Mutating a minibinder against a DUF721 protein

The target is a DUF721 domain-containing protein from the Parcubacteria group, possibly a single domain of it: MAMKSLGEILKKQMKQQAPGWKHVEASLVVEKTNDVLLEFFGVESKRFAQAVYFKERTISITCLSSVMAQEIKLNEKKIITAINNKLGGQTVEKVRYLA

The starting design was a 77-residue minibinder with three helices: SNSEELSEDDEDEIVAAIIALVRLKLNNDGKISREELFDIIESVVAEITDEPPDEEALEGVEDLVDILKEYIEELQN

Here is the predicted structure of the unmutated complex.
């Protein structure tokens, strides 16, 4: 990784920028993705997976469990469709999985 | 070093993912080790940048364990 100290980046973001990250559309996409995960997988999703970021038509989902990641991958197209239905358009195209 | 800077969007995504994974780990296990924290960071950075972080990029992360735990606890209240 060709970047400055990650410790400095984390300090900056955590102490100064949590409220300043409000991108209304991105926040809504993340919220609807988490709603869809709850609808597809129930409360188990809250223990092991969380949508965290939306950029360039890609929703990033953290997964603590490989079983949960596999279940999301198996249902990826249905999940994308469900997210877009809640948004009323073709906003999400891809999922990035972060472990 | 002659490291290139990540875009602000990539930095934001990395930070959001790390915080979420730490929070999930704390909620499931009640704790997170230094090794687990470094594993999370390495995995997230590698996925987003297609390269693992080098040692210089990880400098200072060990001092953040208590800060991360405090930050996550504040969000859960």
């Amino acid at each position: 990784m060709a970047m400055k100290s990650l410790g400095e980046i984390l300090k900056k973001q955590m102490k100064q920028q949590a409220p300043g990250w409000k991108h209304v559309e991105a926040s809504l996409v993340v919220e609807k993705t988490n709603d869809v995960l709850l609808e597809f997988f129930g409360v188990e999703s809250k223990r092991f997976a969380q949508a965290v970021y939306f950029k360039e038509r890609t929703i990033s989902i953290t997964c603590l469990s490989s079983v949960m990641a596999q279940e999301i991958k198996l249902n990826e197209k249905k999940i994308i469709t469900a997210i877009n239905n809640k948004l009323g358009g073709q906003t999400v195209e891809k999922v990035r999985y972060l472990a | 070093s002659n490291s290139e800077e990540l875009s602000e969007d990539d930095e934001d995504e990395i930070v959001a993912a790390i915080i979420a994974l730490v929070r999930l780990k704390l909620n499931n296990d009640g704790k997170i080790s230094r090794e687990e924290l470094f594993d999370i960071i390495e995995s997230v950075v590698a996925e987003i940048t297609d390269e693992p972080p080098d040692e210089e990029a990880l400098e200072g992360v060990e001092d953040l364990v208590d800060i991360l735990k405090e930050y996550i606890e504040e969000l859960q209240n």

The site had two parts. The target's N-terminal helix presented M3, L6, I9, L10 and M14, mainly to the binder's first and third helices. The target's strands offered Y53, K55, S60 and R96 to an acidic stretch of the first helix, and L98 to the second. All structures and binding effects described here were computed, and none was measured in a lab.

Each variant was made from the working design, meaning the best so far, and compared with it. The first combined D10Y and I41V, and predicted affinity was much lower. Binder D10 had formed a salt bridge with target K55, and binder I41 had packed against target L6. Tyrosine lacks the charge and valine has less reach, so either could have been costly, but the variant could not be placed reliably on the target.

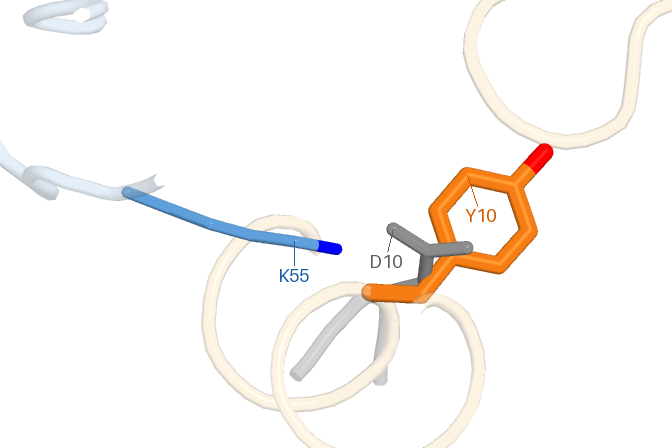
D10Y beside target K55, overlaid on the earlier pose, with the old side chain gray, the new one orange and target residues blue. In every panel, a dashed line is a polar contact in that particular model; the text goes by what most predictions agree on, which may be fewer bonds.

Pairing D10Y with I48W also gave much lower predicted affinity and no dependable pose. Along with removing the same charge, it put a bulky ring on the second helix, where isoleucine had rested against target L98. The shared D10Y was a suspect, though it was never tried alone.

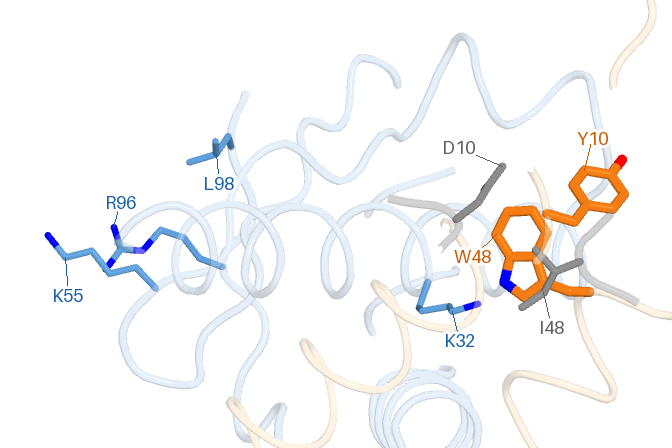
I48W and D10Y with target K32, K55, R96 and L98.

With S7F and D9R, predicted affinity fell sharply. Binder S7, in the opening loop, had only grazed target K55, and binder D9 had grazed target Y53 and K55. An arginine near that lysine might be repelled, but the new pose was too uncertain to show it.

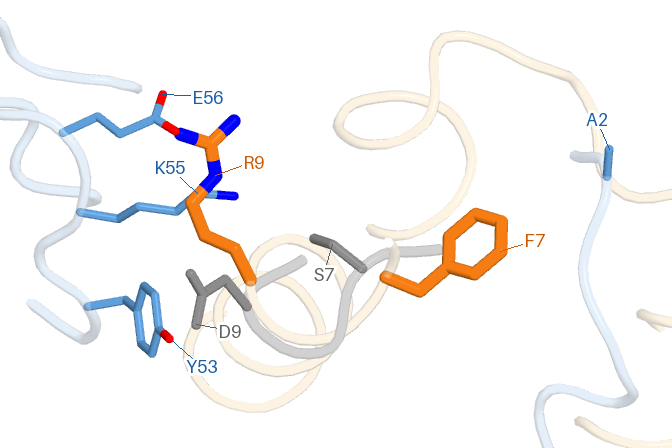
D9R and S7F overlaid on the earlier pose, near target Y53 and K55.

E11L and V15A, both on the first helix, raised predicted affinity and became the working design. Binder L11 packed against target I9 as the glutamate had, now with a fully nonpolar side chain. Binder A15 touched target I9 and L10, where valine had touched L10 and Q13. Binder D12 and A16 gained backbone hydrogen bonds to target Q13, and binder I18 reached target L10. The helices may have settled together more snugly, though neither mutation was isolated.

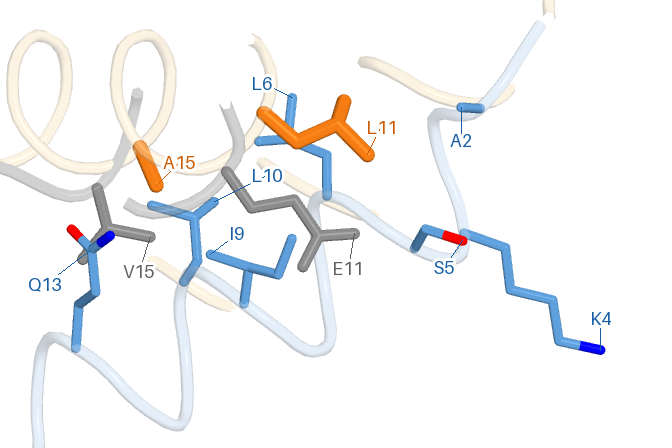
V15A and E11L with target residues including I9, L10 and Q13.

S3I alone gave higher predicted affinity and was carried forward. The serine in the binder's opening loop had made no steady contact, while isoleucine packed against target A2 and M3. Covering these nonpolar residues plausibly outweighed the loss of a contact between binder V45 and target M3.

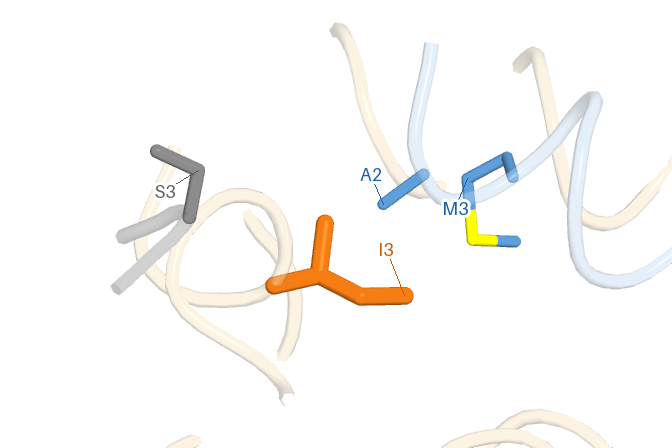
S3I beside target A2 and M3, with the old binder overlaid on the new pose.

Predicted affinity was far lower for E13G with I14W, and the complex could not be modelled with confidence. Binder E13 had made salt bridges to target K55 and R96, hydrogen-bonded to target S60 and packed on target Y53. Glycine can do none of this and tends to weaken helices. Tryptophan may also have been too large where binder I14 had met target L6.

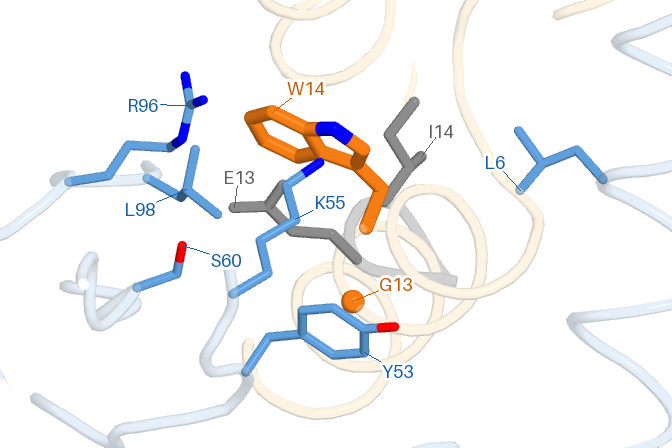
E13G and I14W overlaid on the earlier pose, with target L6, Y53, K55, S60 and R96.

D10E with I14L lowered predicted affinity greatly too, leaving no trustworthy pose. Glutamate kept the charge that had paired with target K55, and leucine kept the bulk that had met target L6. This suggests that exact length or branching mattered at one or both positions.

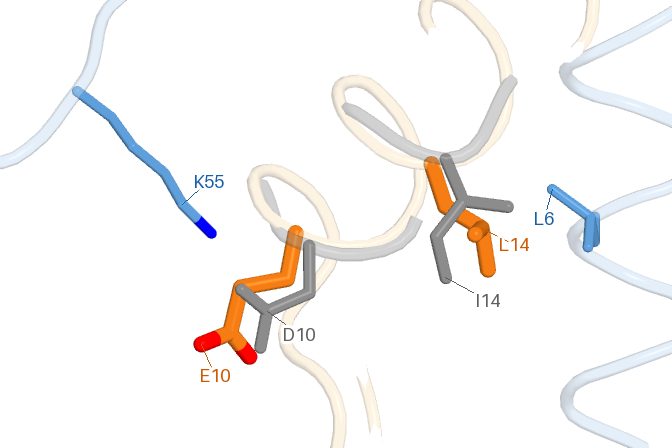
I14L and D10E overlaid on the earlier pose, beside target L6 and K55.

On the third helix, A57L and L68M produced much lower predicted affinity. Binder position 57 only brushed target M3 before and after, while binder M68 packed against target L10 and M14 more fully than leucine had. These contacts do not explain the drop.

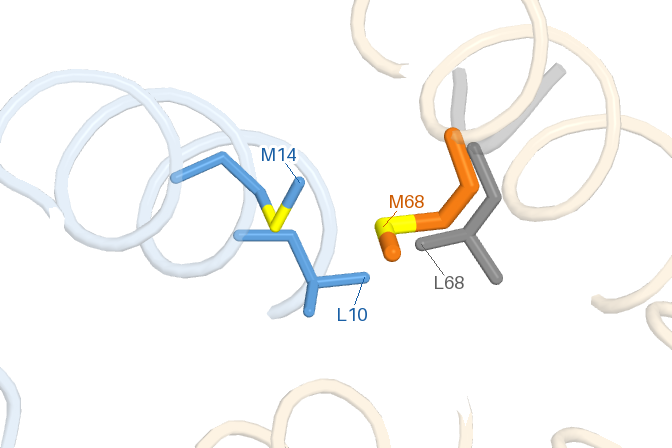
L68M beside target L10 and M14.

The single mutation A15I made predicted affinity much lower. Binder A15 had packed on target L10. Isoleucine also reached target Q13 and M14, but the pose shifted. Binder L11 and D12 found new contacts, while binder I3 lost target M3, binder I14 lost target L6, and D12 lost its backbone hydrogen bond to target Q13. The larger side chain probably pushed the helices out of alignment, which fits the earlier gain when valine gave way to alanine.

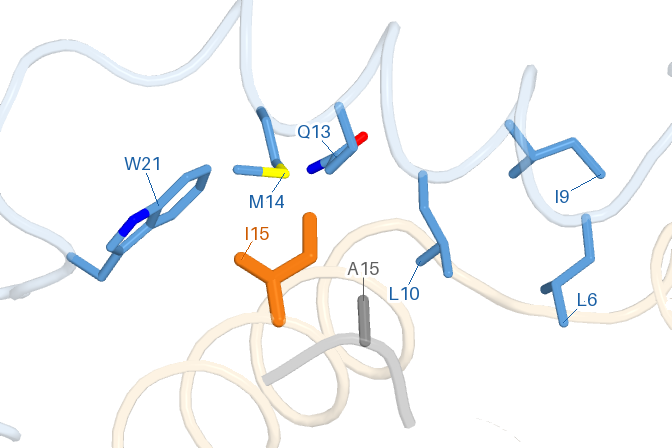
A15I among target residues including L10, Q13 and M14.

E4L with I67L left predicted affinity about the same, and neither was kept. Binder position 4 gave up its hydrogen bond to the backbone of target A2. On the third helix, binder L67 added target L10 and M14 to its contacts with G7 and K11, and elsewhere binder I48 reached target R96. The loss and gains may have cancelled.

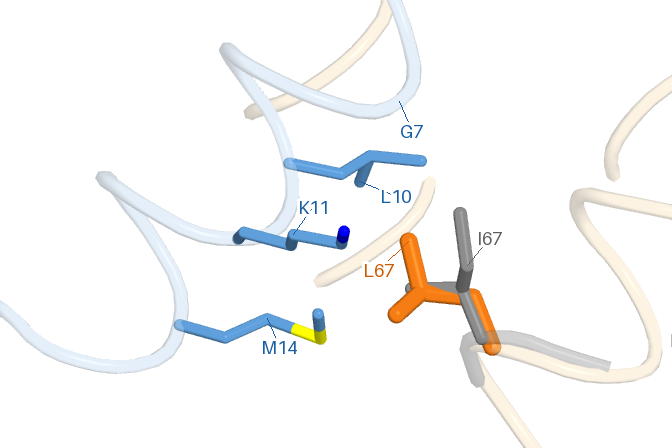
I67L with target G7, L10, K11 and M14.

Predicted affinity was lower with D12T. Threonine still packed against target Y53, but the backbone hydrogen bond to target Q13 disappeared, and a new contact between binder N28 and target R47 did not compensate. Threonine is uncharged and branches close to the backbone, and either property might suit this helical position poorly.

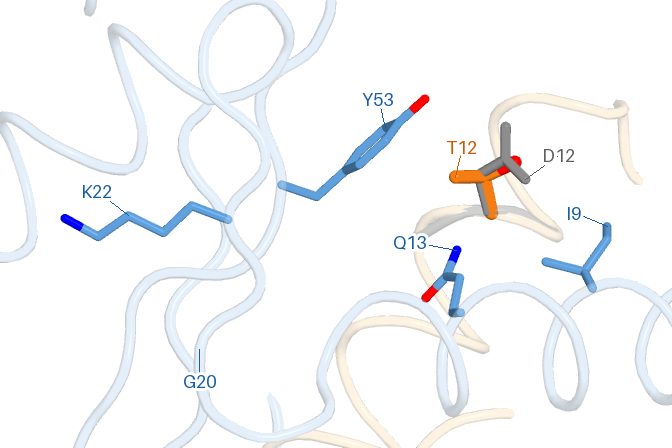
D12T with target residues including Q13, K22 and Y53.

D12E together with G60D also lowered predicted affinity. Binder E12 kept the aspartate's contacts and added packing on target I9, a hydrogen bond to target Y53 and a salt bridge to target K22. Binder D60 pressed against target M3, which glycine had scarcely touched. A charge against that nonpolar side chain was the likelier liability.

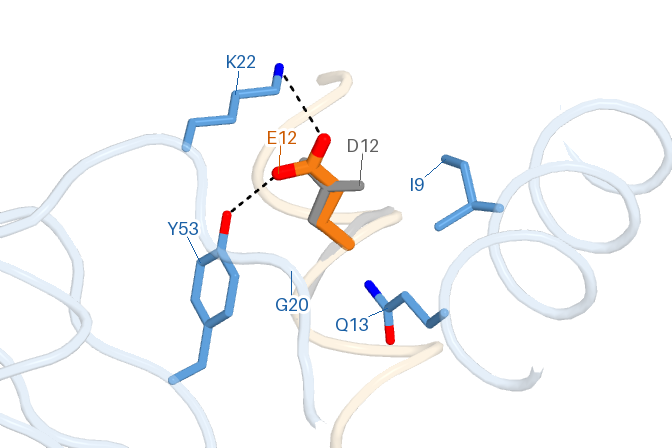
D12E with target I9, Q13, K22 and Y53.

When D12E came with E47Q instead, predicted affinity was higher, and both entered the working design. The longer acid at binder position 12 again reached target I9 and K22 and hydrogen-bonded to target Y53. On the second helix, binder Q47 kept the contact with target L98 and added a hydrogen bond to the backbone of target A99. That residue ends the chain shown, where a neutral amide may fit better than an acid. The contrast cast suspicion on G60D, without showing how the two new mutations shared the gain.

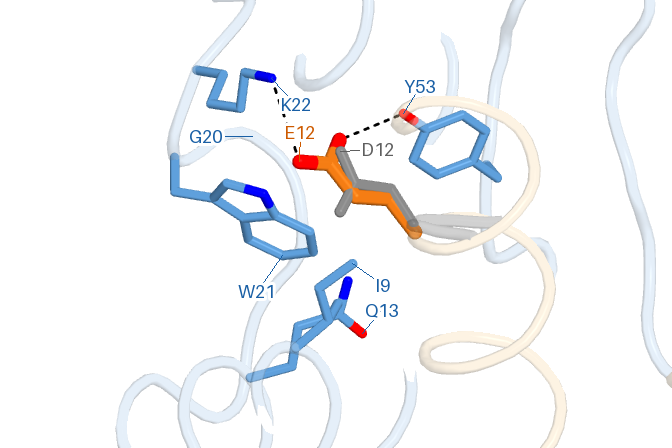
D12E with target residues including I9, W21, K22 and Y53.

N28L and T49A gave higher predicted affinity and were adopted. Binder N28, late in the first helix, had hydrogen-bonded to target R47, whereas leucine packed against target F48. Binder position 49 made no steady contact in either form. Binder I3 and L64 lost contact with target M3, as did binder L24 with target R47. Nonpolar packing on the aromatic ring may have been worth more than all that was lost, although alanine could also have steadied the second helix.

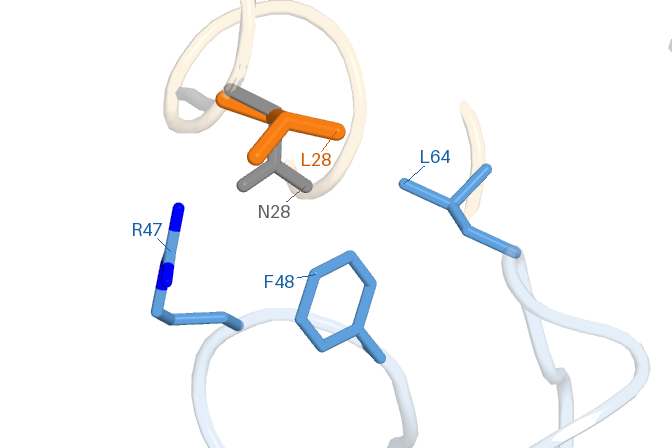
N28L with target R47, F48 and L64.

D29E with G60K brought a steep fall in predicted affinity, with no reliable pose. Binder D29 had made no steady contact, and binder G60 had lain at the edge of target M3. As with aspartate earlier, there may have been little room for a charged side chain at position 60.

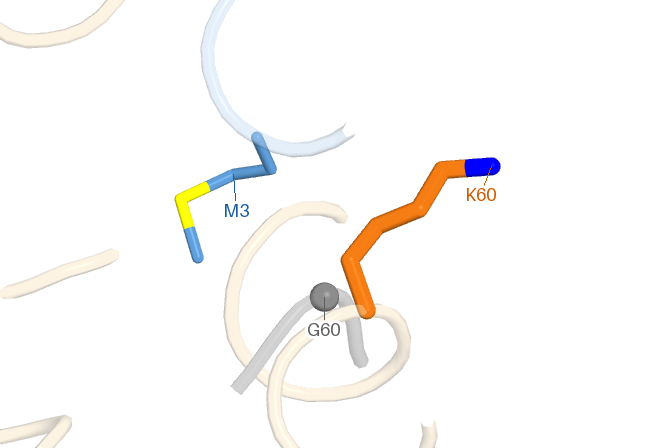
G60K beside target M3.

For V61I and I72V, predicted affinity was much lower and the pose unresolved. Both sat on the third helix, where binder V61 had only skimmed target M3 and binder I72 had made no steady contact. So little contact cannot account for the result, and the binder's own packing may have suffered.

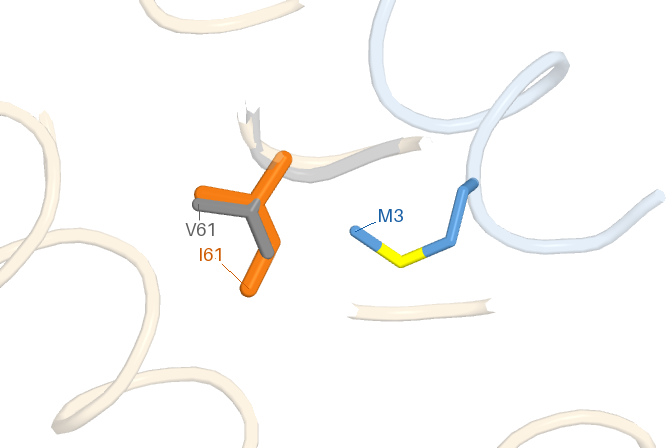
V61I overlaid on the earlier pose, near target M3.

G60D with I67E reduced predicted affinity greatly and could not be placed with confidence. Besides returning an acid to the vicinity of target M3, it replaced a nonpolar residue that had packed against target G7 and K11. Glutamate might in principle pair with that lysine, but it would also bring charge close to target L10 and M14.

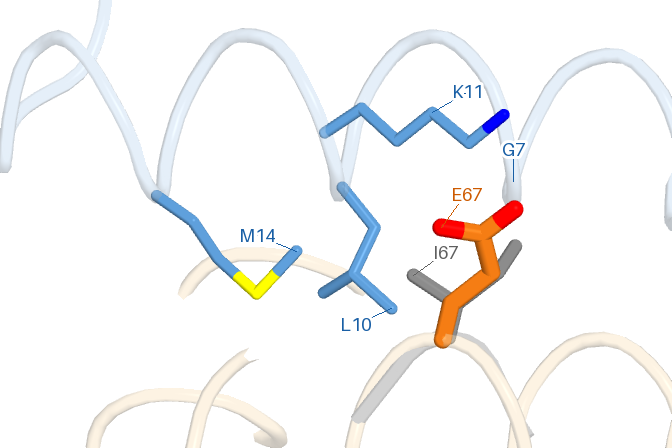
I67E overlaid on the earlier pose, with target G7, L10, K11 and M14.

V65A on its own gave far lower predicted affinity and no convincing pose. Binder V65 had made no steady target contact, so the cause was probably indirect. Trimming it may have loosened the packing that held the third helix in position.

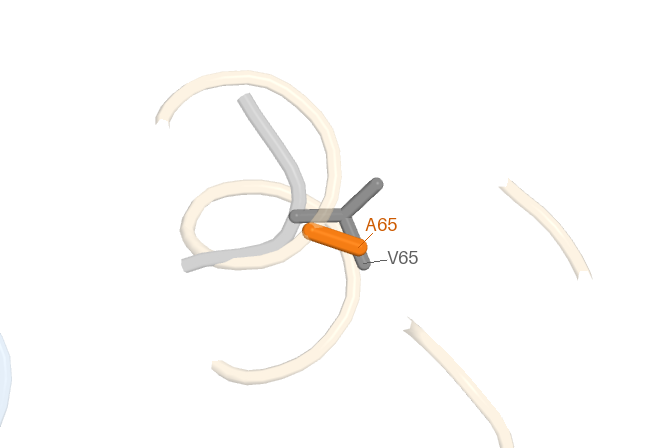
V65A overlaid on the earlier pose, with no target residue close enough to draw.

With E4D and A57Q, predicted affinity was lower. The shorter acid at binder position 4 hardly reached target A2 and lost the hydrogen bond to its backbone. Binder Q57 remained marginal to target M3, which gained a contact with binder V61. The missing bond may have contributed, but E4L had lost it too with no net penalty, so A57Q was also a suspect.

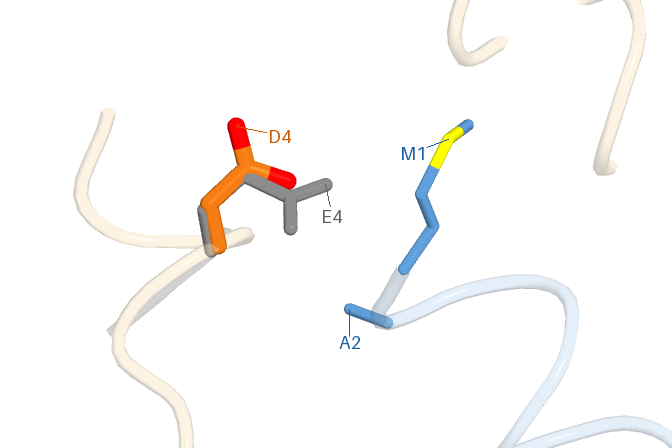
E4D beside target M1 and A2.

The best design overall carried S3I, E11L, D12E, V15A, N28L, E47Q and T49A. It had a confidently modelled interface and much higher predicted affinity than the start: SNIEELSEDDLEEIAAAIIALVRLKLNLDGKISREELFDIIESVVAQIADEPPDEEALEGVEDLVDILKEYIEELQN

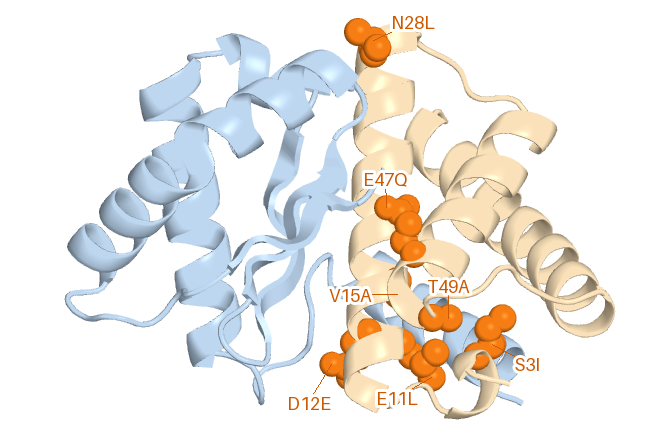
The final complex, with the target pale blue, the binder pale orange and side chains that differ from the start as orange spheres.

Against the target's N-terminal helix, the predictions favor closely fitted nonpolar side chains. Binder L11, I14, I18, I19, L64, I67, L68 and Y71 lined target L6 through M14, and binder position 15 did best small. Isoleucine at binder position 3 helped, although its contact with target M3 did not persist.

On the neighboring polar surface, the predictions favor acids. Binder D10 and E13 paired with target K55, and E13 also with R96. In the final model, binder E12 hydrogen-bonded to target H23 and Y53, while binder E8 made the salt bridge to target K22. Further along, the favored design set binder L21, L24 and L28 against the target patch of F48, A49, T62 and L64, with binder Q47 and I48 at target L98.

The clearest things to avoid, on these predictions, are isoleucine at binder position 15, threonine at 12 and trimming V65. Replacing binder D10, E13 or I14, enlarging A57 and putting charge at 60 or 67 also accompanied lower predicted affinity, though always alongside another mutation. Extra contacts alone were a poor guide, since several variants gained them and still fared worse.